User: The target is a MIP18 family-like domain-containing protein from unclassified Candidatus Omnitrophota.

Target sequence: MALTEQQVMDALKPIEDPELHLGIVDLGLIYGADINPQPEGDDVKLTMTFTSPFCPYGPQLKASVQRTIAAIPGVKNAVVNIVFTPPWDPHTMASEDCKLALGLGWDEDTPEGGTEIERER

Starting minibinder: SNSRYRDRVERMLAFAREQLGDTPAYREFRRAFRSYAEMADGEEEFESIYAVYAAILLALIREANQ

Predicted complex (target, then binder):
Amino acid sequence: MALTEQQVMDALKPIEDPELHLGIVDLGLIYGADINPQPEGDDVKLTMTFTSPFCPYGPQLKASVQRTIAAIPGVKNAVVNIVFTPPWDPHTMASEDCKLALGLGWDEDTPEGGTEIERER
Amino acid sequence: SNSRYRDRVERMLAFAREQLGDTPAYREFRRAFRSYAEMADGEEEFESIYAVYAAILLALIREANQ
């Protein structure tokens, strides 16, 4: 049975951002997983980001993610690649539950919501 | 060891110190950049980190000059 990206994502779901205490999958911090089957097991390269380039716990989170992927049955080697491009944007990348927890759900602080008022102001 | 990147990191930090002075903004930039540069496991990751910190530095310099 070949390892799937969904199995990698499922393994990562319990891991939380150390500052926000929200799941890194639900926050939209995982940009992708490249799985390369090999005779002795799969090589996995995960591409992910952090909520901020200033988070002091970034290296620890990277290490935790790497250990979690390496522990999946059938994984031979796991590499985690941290990127900051594209910049993390919770409005488009986070789950609805995370957006609500972050205070980014639907609200009336948006100017008026809906028309093309930005063409110009 | 990431010694081949150390020179590039130190050059950016020297420029940052010249532009920002020994300020809290410079010290936080230095801490974060060194930490993430040391974390990088290869050229692709390092270049991504380097690019974002270059952009952050330019933004900090613009704010300092306002």

Advisor: All structures and outcomes here come from computation, not from measurement.

User: The first step is G42N. The binder's Gly42 sits in a loop and has no steady contact with the target. What happens?

Advisor: The mutant scores above the starting design and becomes the working design. Asn42 forms a hydrogen bond with the target's Asn81, while the binder's Arg31 stops resting against target Pro56. The gain probably comes from the amide reaching a polar partner that glycine, with no side chain, cannot.

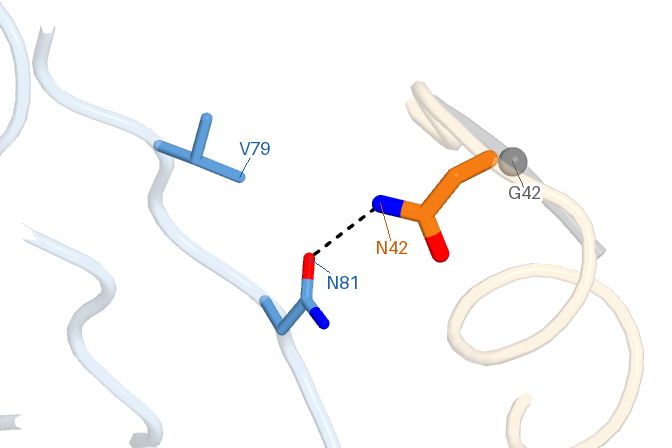
G42N near target Val79 and Asn81, with the old side chain in gray, the new one in orange and target residues in blue. Only one of the repeated predictions is pictured each time, with dashes for its possible hydrogen bonds; the text counts only contacts that most of the models share.

User: What about Y36L/V52W/Y53S? Tyr36, in helix 2, lies against target Phe50, Pro53, Pro59 and Phe84 and hydrogen-bonds to the Cys55 backbone. In helix 3, Val52 touches target Phe84, and Tyr53 rests on target Pro53 and bonds to its backbone.

Advisor: This is far inferior by the score and is dropped. No reliable binding arrangement is predicted. Losing both tyrosines' rings and hydrogen bonds could be responsible, as could crowding by tryptophan.

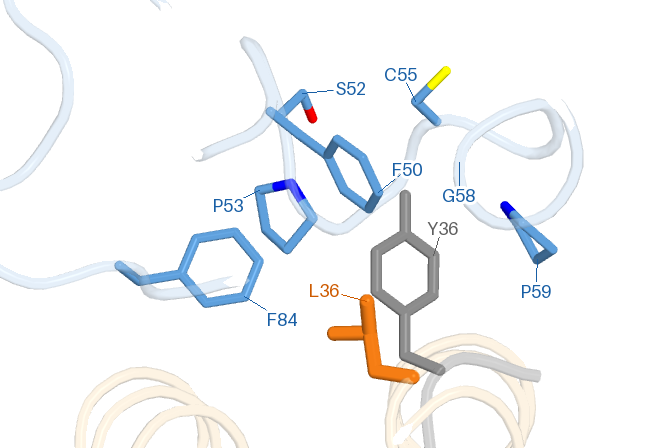
Y36L with target residues including Phe50, Cys55, Pro59 and Phe84.

User: Next is Y36F/A40T/I56H. Besides Tyr36, it changes loop residue Ala40, which grazes target Lys62, and Ile56 in helix 3, which contacts target Pro53 and Phe54.

Advisor: It underperforms badly in silico, and the binder cannot be placed with confidence. Phenylalanine lacks tyrosine's hydrogen-bonding hydroxyl, and histidine brings polarity to a nonpolar patch. Either may matter, but the mutations cannot be judged separately.

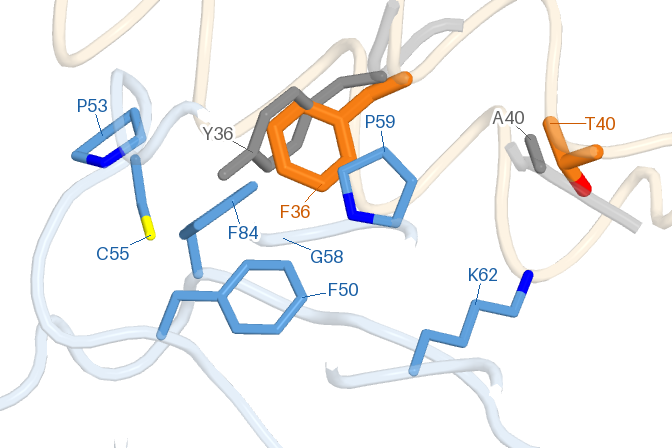
Y36F and A40T with target residues including Phe50, Cys55 and Lys62.

User: And R31Y/I56E? Arg31, in helix 2, hydrogen-bonds to the backbone of target Phe54, while Ile56 covers target Pro53 and Phe54.

Advisor: The pair scores far below the working design. Tyr31 finds no lasting contact, and Glu56 keeps only Phe54. The binder's Glu28 and Ala32 lose Phe54, its Tyr53 shifts its packing from Pro53 to Phe54, and its Val52 picks up Pro53. A lost hydrogen bond and a charge beside hydrophobic residues plausibly unsettle the hold on this target loop.

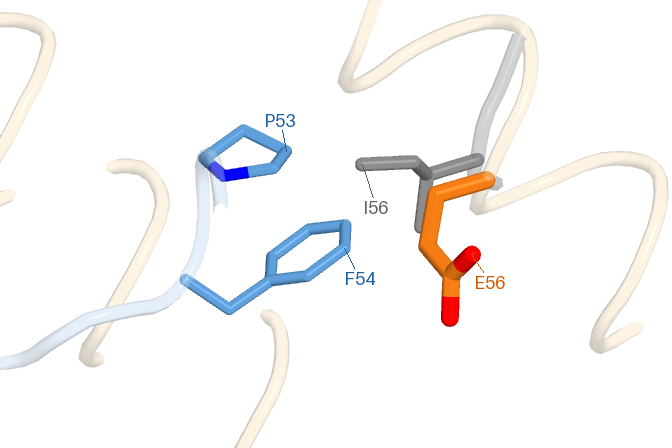
I56E beside target Pro53 and Phe54.

User: How does V52A/L58A fare? Both are in helix 3, where Val52 touches target Phe84 and Leu58 has no regular target partner.

Advisor: It outperforms the working design in silico, so both mutations join G42N. Ala52 still touches Phe84, Ala58 stays off the target, and the binder's Met39 loses contact with target Phe50. Alanine favors helices and might let this one settle better, but the contacts do not explain the gain.

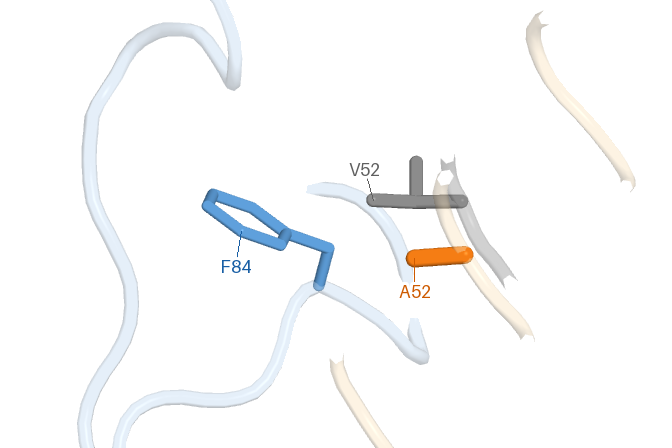
V52A beside target Phe84.

User: Now E45W. Glu45, in helix 3, forms a salt bridge with target Lys62, leans on Asn81 and hydrogen-bonds to the Ile82 backbone.

Advisor: By the score, the mutant is far inferior. The prediction gives no dependable complex. Tryptophan cannot pair with lysine's charge as a carboxylate does, and its large ring probably fits poorly against the target's strand.

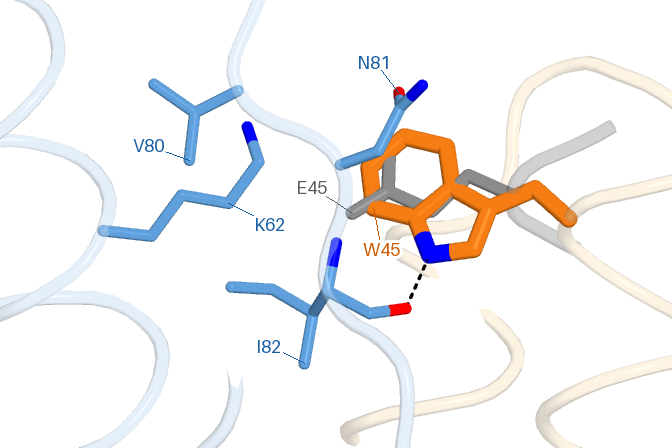
E45W with target Lys62, Val80, Asn81 and Ile82.

User: What does Y36R do? Tyr36 now nestles among target Phe50, Gly58, Pro59 and Phe84, still bonded to the Cys55 backbone.

Advisor: It scores far below the working design, with no trustworthy placement on the target. As a lone mutation, it shows that position 36 itself matters. A flexible, charged arginine is probably a poor substitute for an aromatic ring in this largely nonpolar pocket.

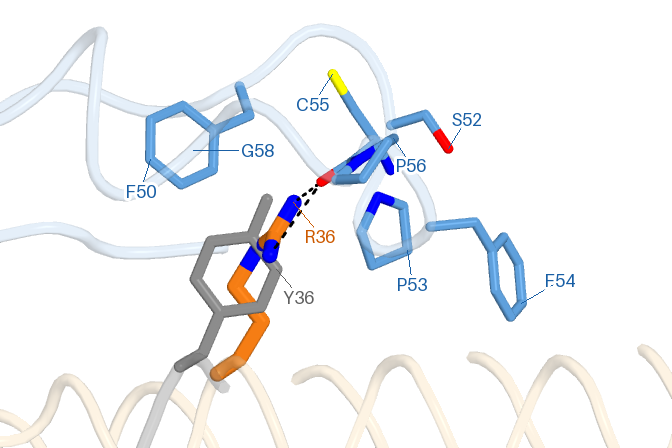
Y36R with target residues including Phe50, Pro53, Cys55 and Gly58.

User: The next step is S48M. Ser48, in helix 3, only brushes target Ile82, Val83 and Phe84.

Advisor: This one underperforms in silico and is not kept. Met48 does pack against Val83, so an added hydrophobic contact is no guarantee of improvement. The longer side chain may be awkward to accommodate so near the strand.

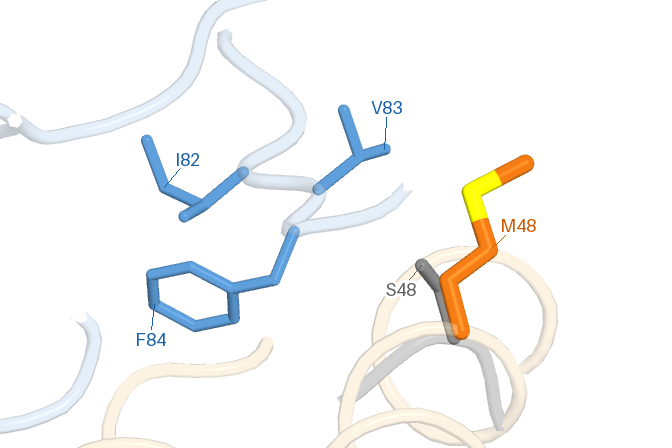
S48M with target Ile82, Val83 and Phe84.

User: What of R31E/Y36H? Arg31 bonds to the target's Phe54 backbone and, in the current model, touches Pro56 again. Tyr36 occupies its pocket as before.

Advisor: The result is far inferior by the score. Glu31 has no stable target contact. His36 keeps target Phe50 and Phe84 but loses Gly58, Pro59 and the bond to Cys55, while the binder's Met39 regains Phe50. Giving up both hydrogen bonds to the target's loop is a likely cost, though neither mutation is isolated.

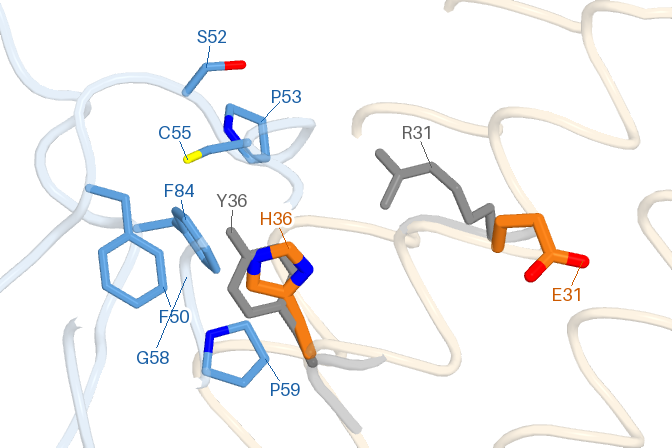
Y36H and R31E with target residues including Phe50, Cys55, Pro59 and Phe84.

User: And E45D? Glu45 still engages target Lys62, Asn81 and the Ile82 backbone.

Advisor: It scores far below the working design. Asp45 retains the salt bridge and the backbone hydrogen bond but no longer lies against Asn81, and the binder's Asn42 loses its bond to that same residue. Charge alone seems insufficient: glutamate's extra methylene probably provides the reach that lets these contacts coexist.

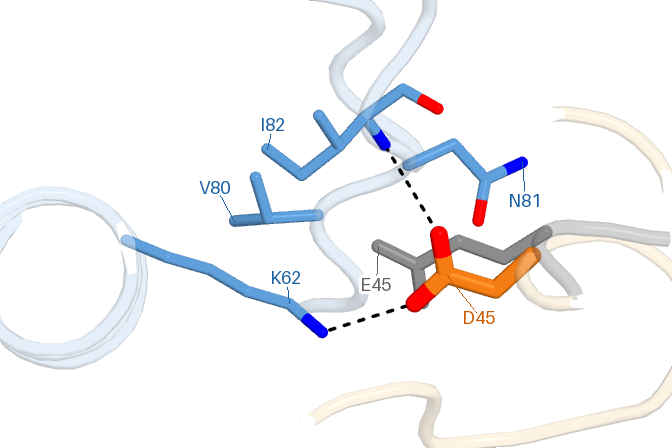
E45D with target Lys62, Val80, Asn81 and Ile82.

User: Next, Y36V/M39L changes the pocket tyrosine along with Met39, also in helix 2. Met39 contacts target Pro59, Lys62 and Ile82, and its backbone hydrogen-bonds to Lys62.

Advisor: In silico, it underperforms by a wide margin. Val36 reaches only target Phe84. Leu39 keeps Pro59 and Lys62, hydrogen bond included, but trades Ile82 for Phe50. Valine is probably too short to fill the pocket, although leucine may share the blame.

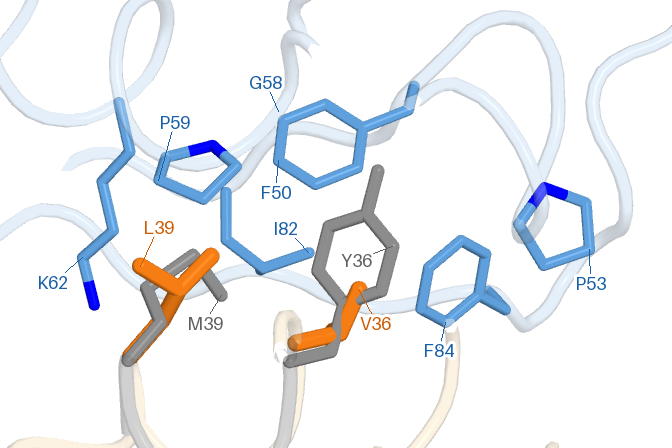
M39L and Y36V with target residues including Phe50, Pro59, Lys62, Ile82 and Phe84.

User: How about E28W/I56L? Glu28, in helix 2, rests against target Phe54, and Ile56 against target Pro53 and Phe54.

Advisor: This variant is greatly inferior by the score, and its position on the target is uncertain. Tryptophan's bulk or leucine's different branching might spoil the fit around Phe54, but there are no reliable contacts to confirm either.

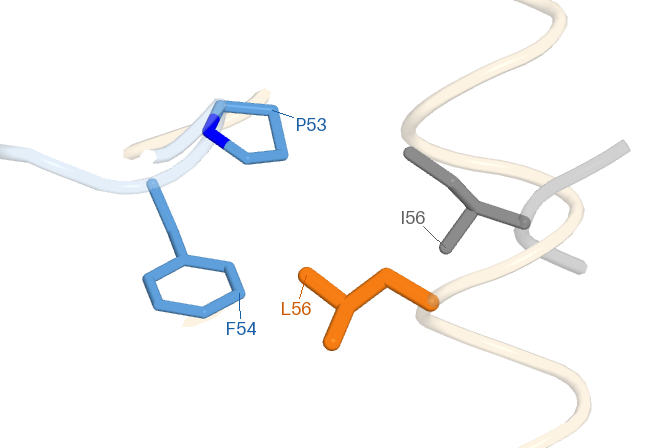
I56L beside target Pro53 and Phe54.

User: Now N2T/R4E/Y5Q. Asn2 is in the binder's opening loop, and Arg4 and Tyr5 are in helix 1. None consistently touches the target.

Advisor: It is superior by the score, and all three mutations enter the working design. The new residues make no steady target contact either, so the interface offers no explanation. One possibility is a more stable start to helix 1, since threonine can cap a helix and glutamate suits its amino-terminal end.

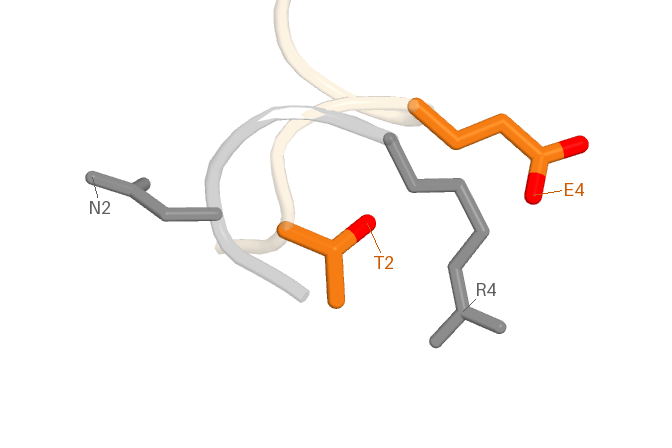
N2T and R4E, with no target residue near enough to be drawn.

User: What happens with F29L/E45D? Phe29, in helix 2, just skims target Phe54, and Glu45 holds target Lys62, Asn81 and Ile82.

Advisor: The combination scores far below the working design and yields no convincing bound structure. E45D is already very costly alone, so the shortened acid may account for this. The effect of F29L remains unknown.

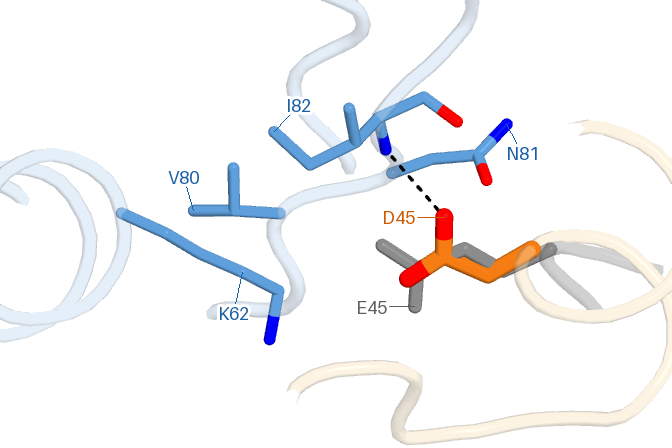
E45D with target Lys62, Val80, Asn81 and Ile82.

User: And A40D? Ala40, in the loop between helices 2 and 3, makes only glancing contact with target Lys62.

Advisor: It scores about level with the working design, which keeps Ala40. Asp40 forms a salt bridge with Lys62, but that lysine loses its bridge to the binder's Asp41 and its hydrogen bond to the Met39 backbone. The new pairing appears simply to replace existing ones.

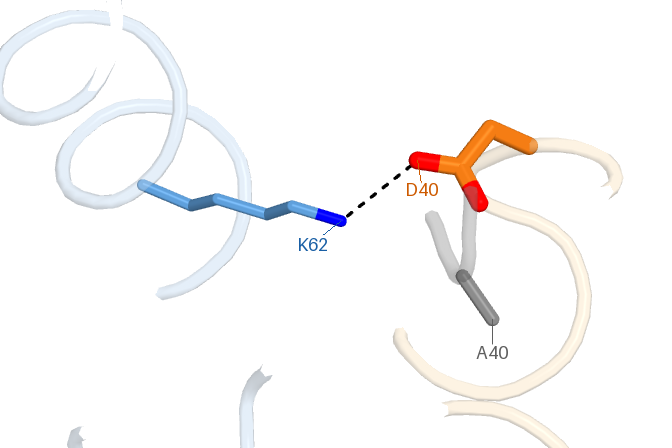
A40D beside target Lys62, with the old binder laid onto the new pose.

User: What about R11D/A55E? Arg11 is in helix 1 and Ala55 in helix 3, both without a steady target contact.

Advisor: The pair underperforms in silico and is left out. Neither new residue engages the target, so the contacts do not account for the drop. The added negative charge might disturb the binder's own helices.

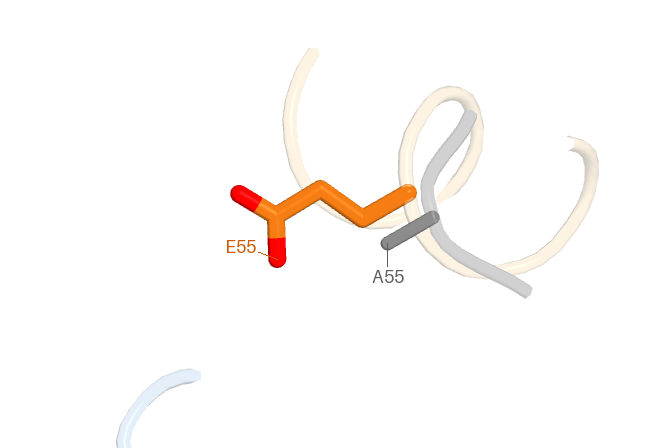
A55E, with no target residue close enough to show.

User: Which design is best overall?

Advisor: The one carrying N2T/R4E/Y5Q/G42N/V52A/L58A. It scores far above the starting design, and its interface is predicted with confidence.

Final sequence: STSEQRDRVERMLAFAREQLGDTPAYREFRRAFRSYAEMADNEEEFESIYAAYAAILAALIREANQ

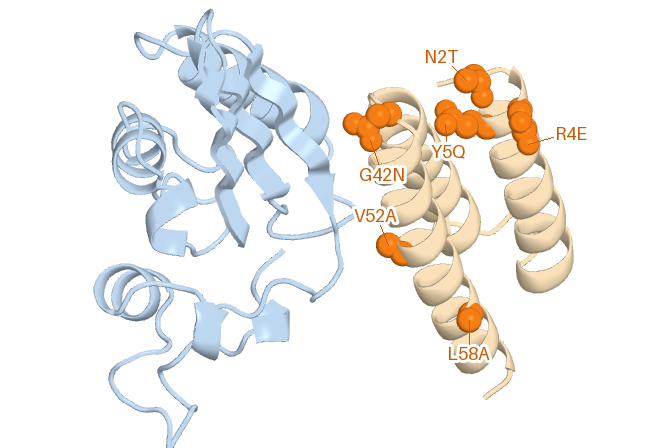
The whole final complex, with the target in pale blue, the binder in pale orange and side chains that differ from the start as orange spheres.

User: So what does this target want from a binder?

Advisor: The predictions favor tyrosine at binder position 36, with its ring among target Phe50, Gly58, Pro59 and Phe84 and a hydrogen bond to the Cys55 backbone. Every variant replacing it scores far lower, though only arginine is tested alone. They also favor glutamate at 45, with the charge and length to engage target Lys62, Asn81 and Ile82, and asparagine at 42 to bond with Asn81.

Around the target's Pro53 and Phe54, the best model uses packing from the binder's Glu28, Ala32, Tyr53 and Ile56, plus hydrogen bonds from Arg31 and Tyr53 to the target backbone. Elsewhere, binder Met39 lies against target Pro59, Lys62 and Ile82, and a small Ala52 suffices against target Phe84. The binder's Asp41 and Glu44 pair with target Lys62 and Lys45, respectively. These preferences are less certain, because those positions change only in combination or not at all.

The predictions argue against shortening Glu45 or swapping it for a bulky ring, against methionine at 48, and more tentatively against polar or charged residues at 56. Another acid beside target Lys62 brings no predicted benefit. They favor keeping the tyrosine and glutamate anchors, adding a hydrogen bond at the edge of the interface, and attending to residues away from the target, which can move the score either way.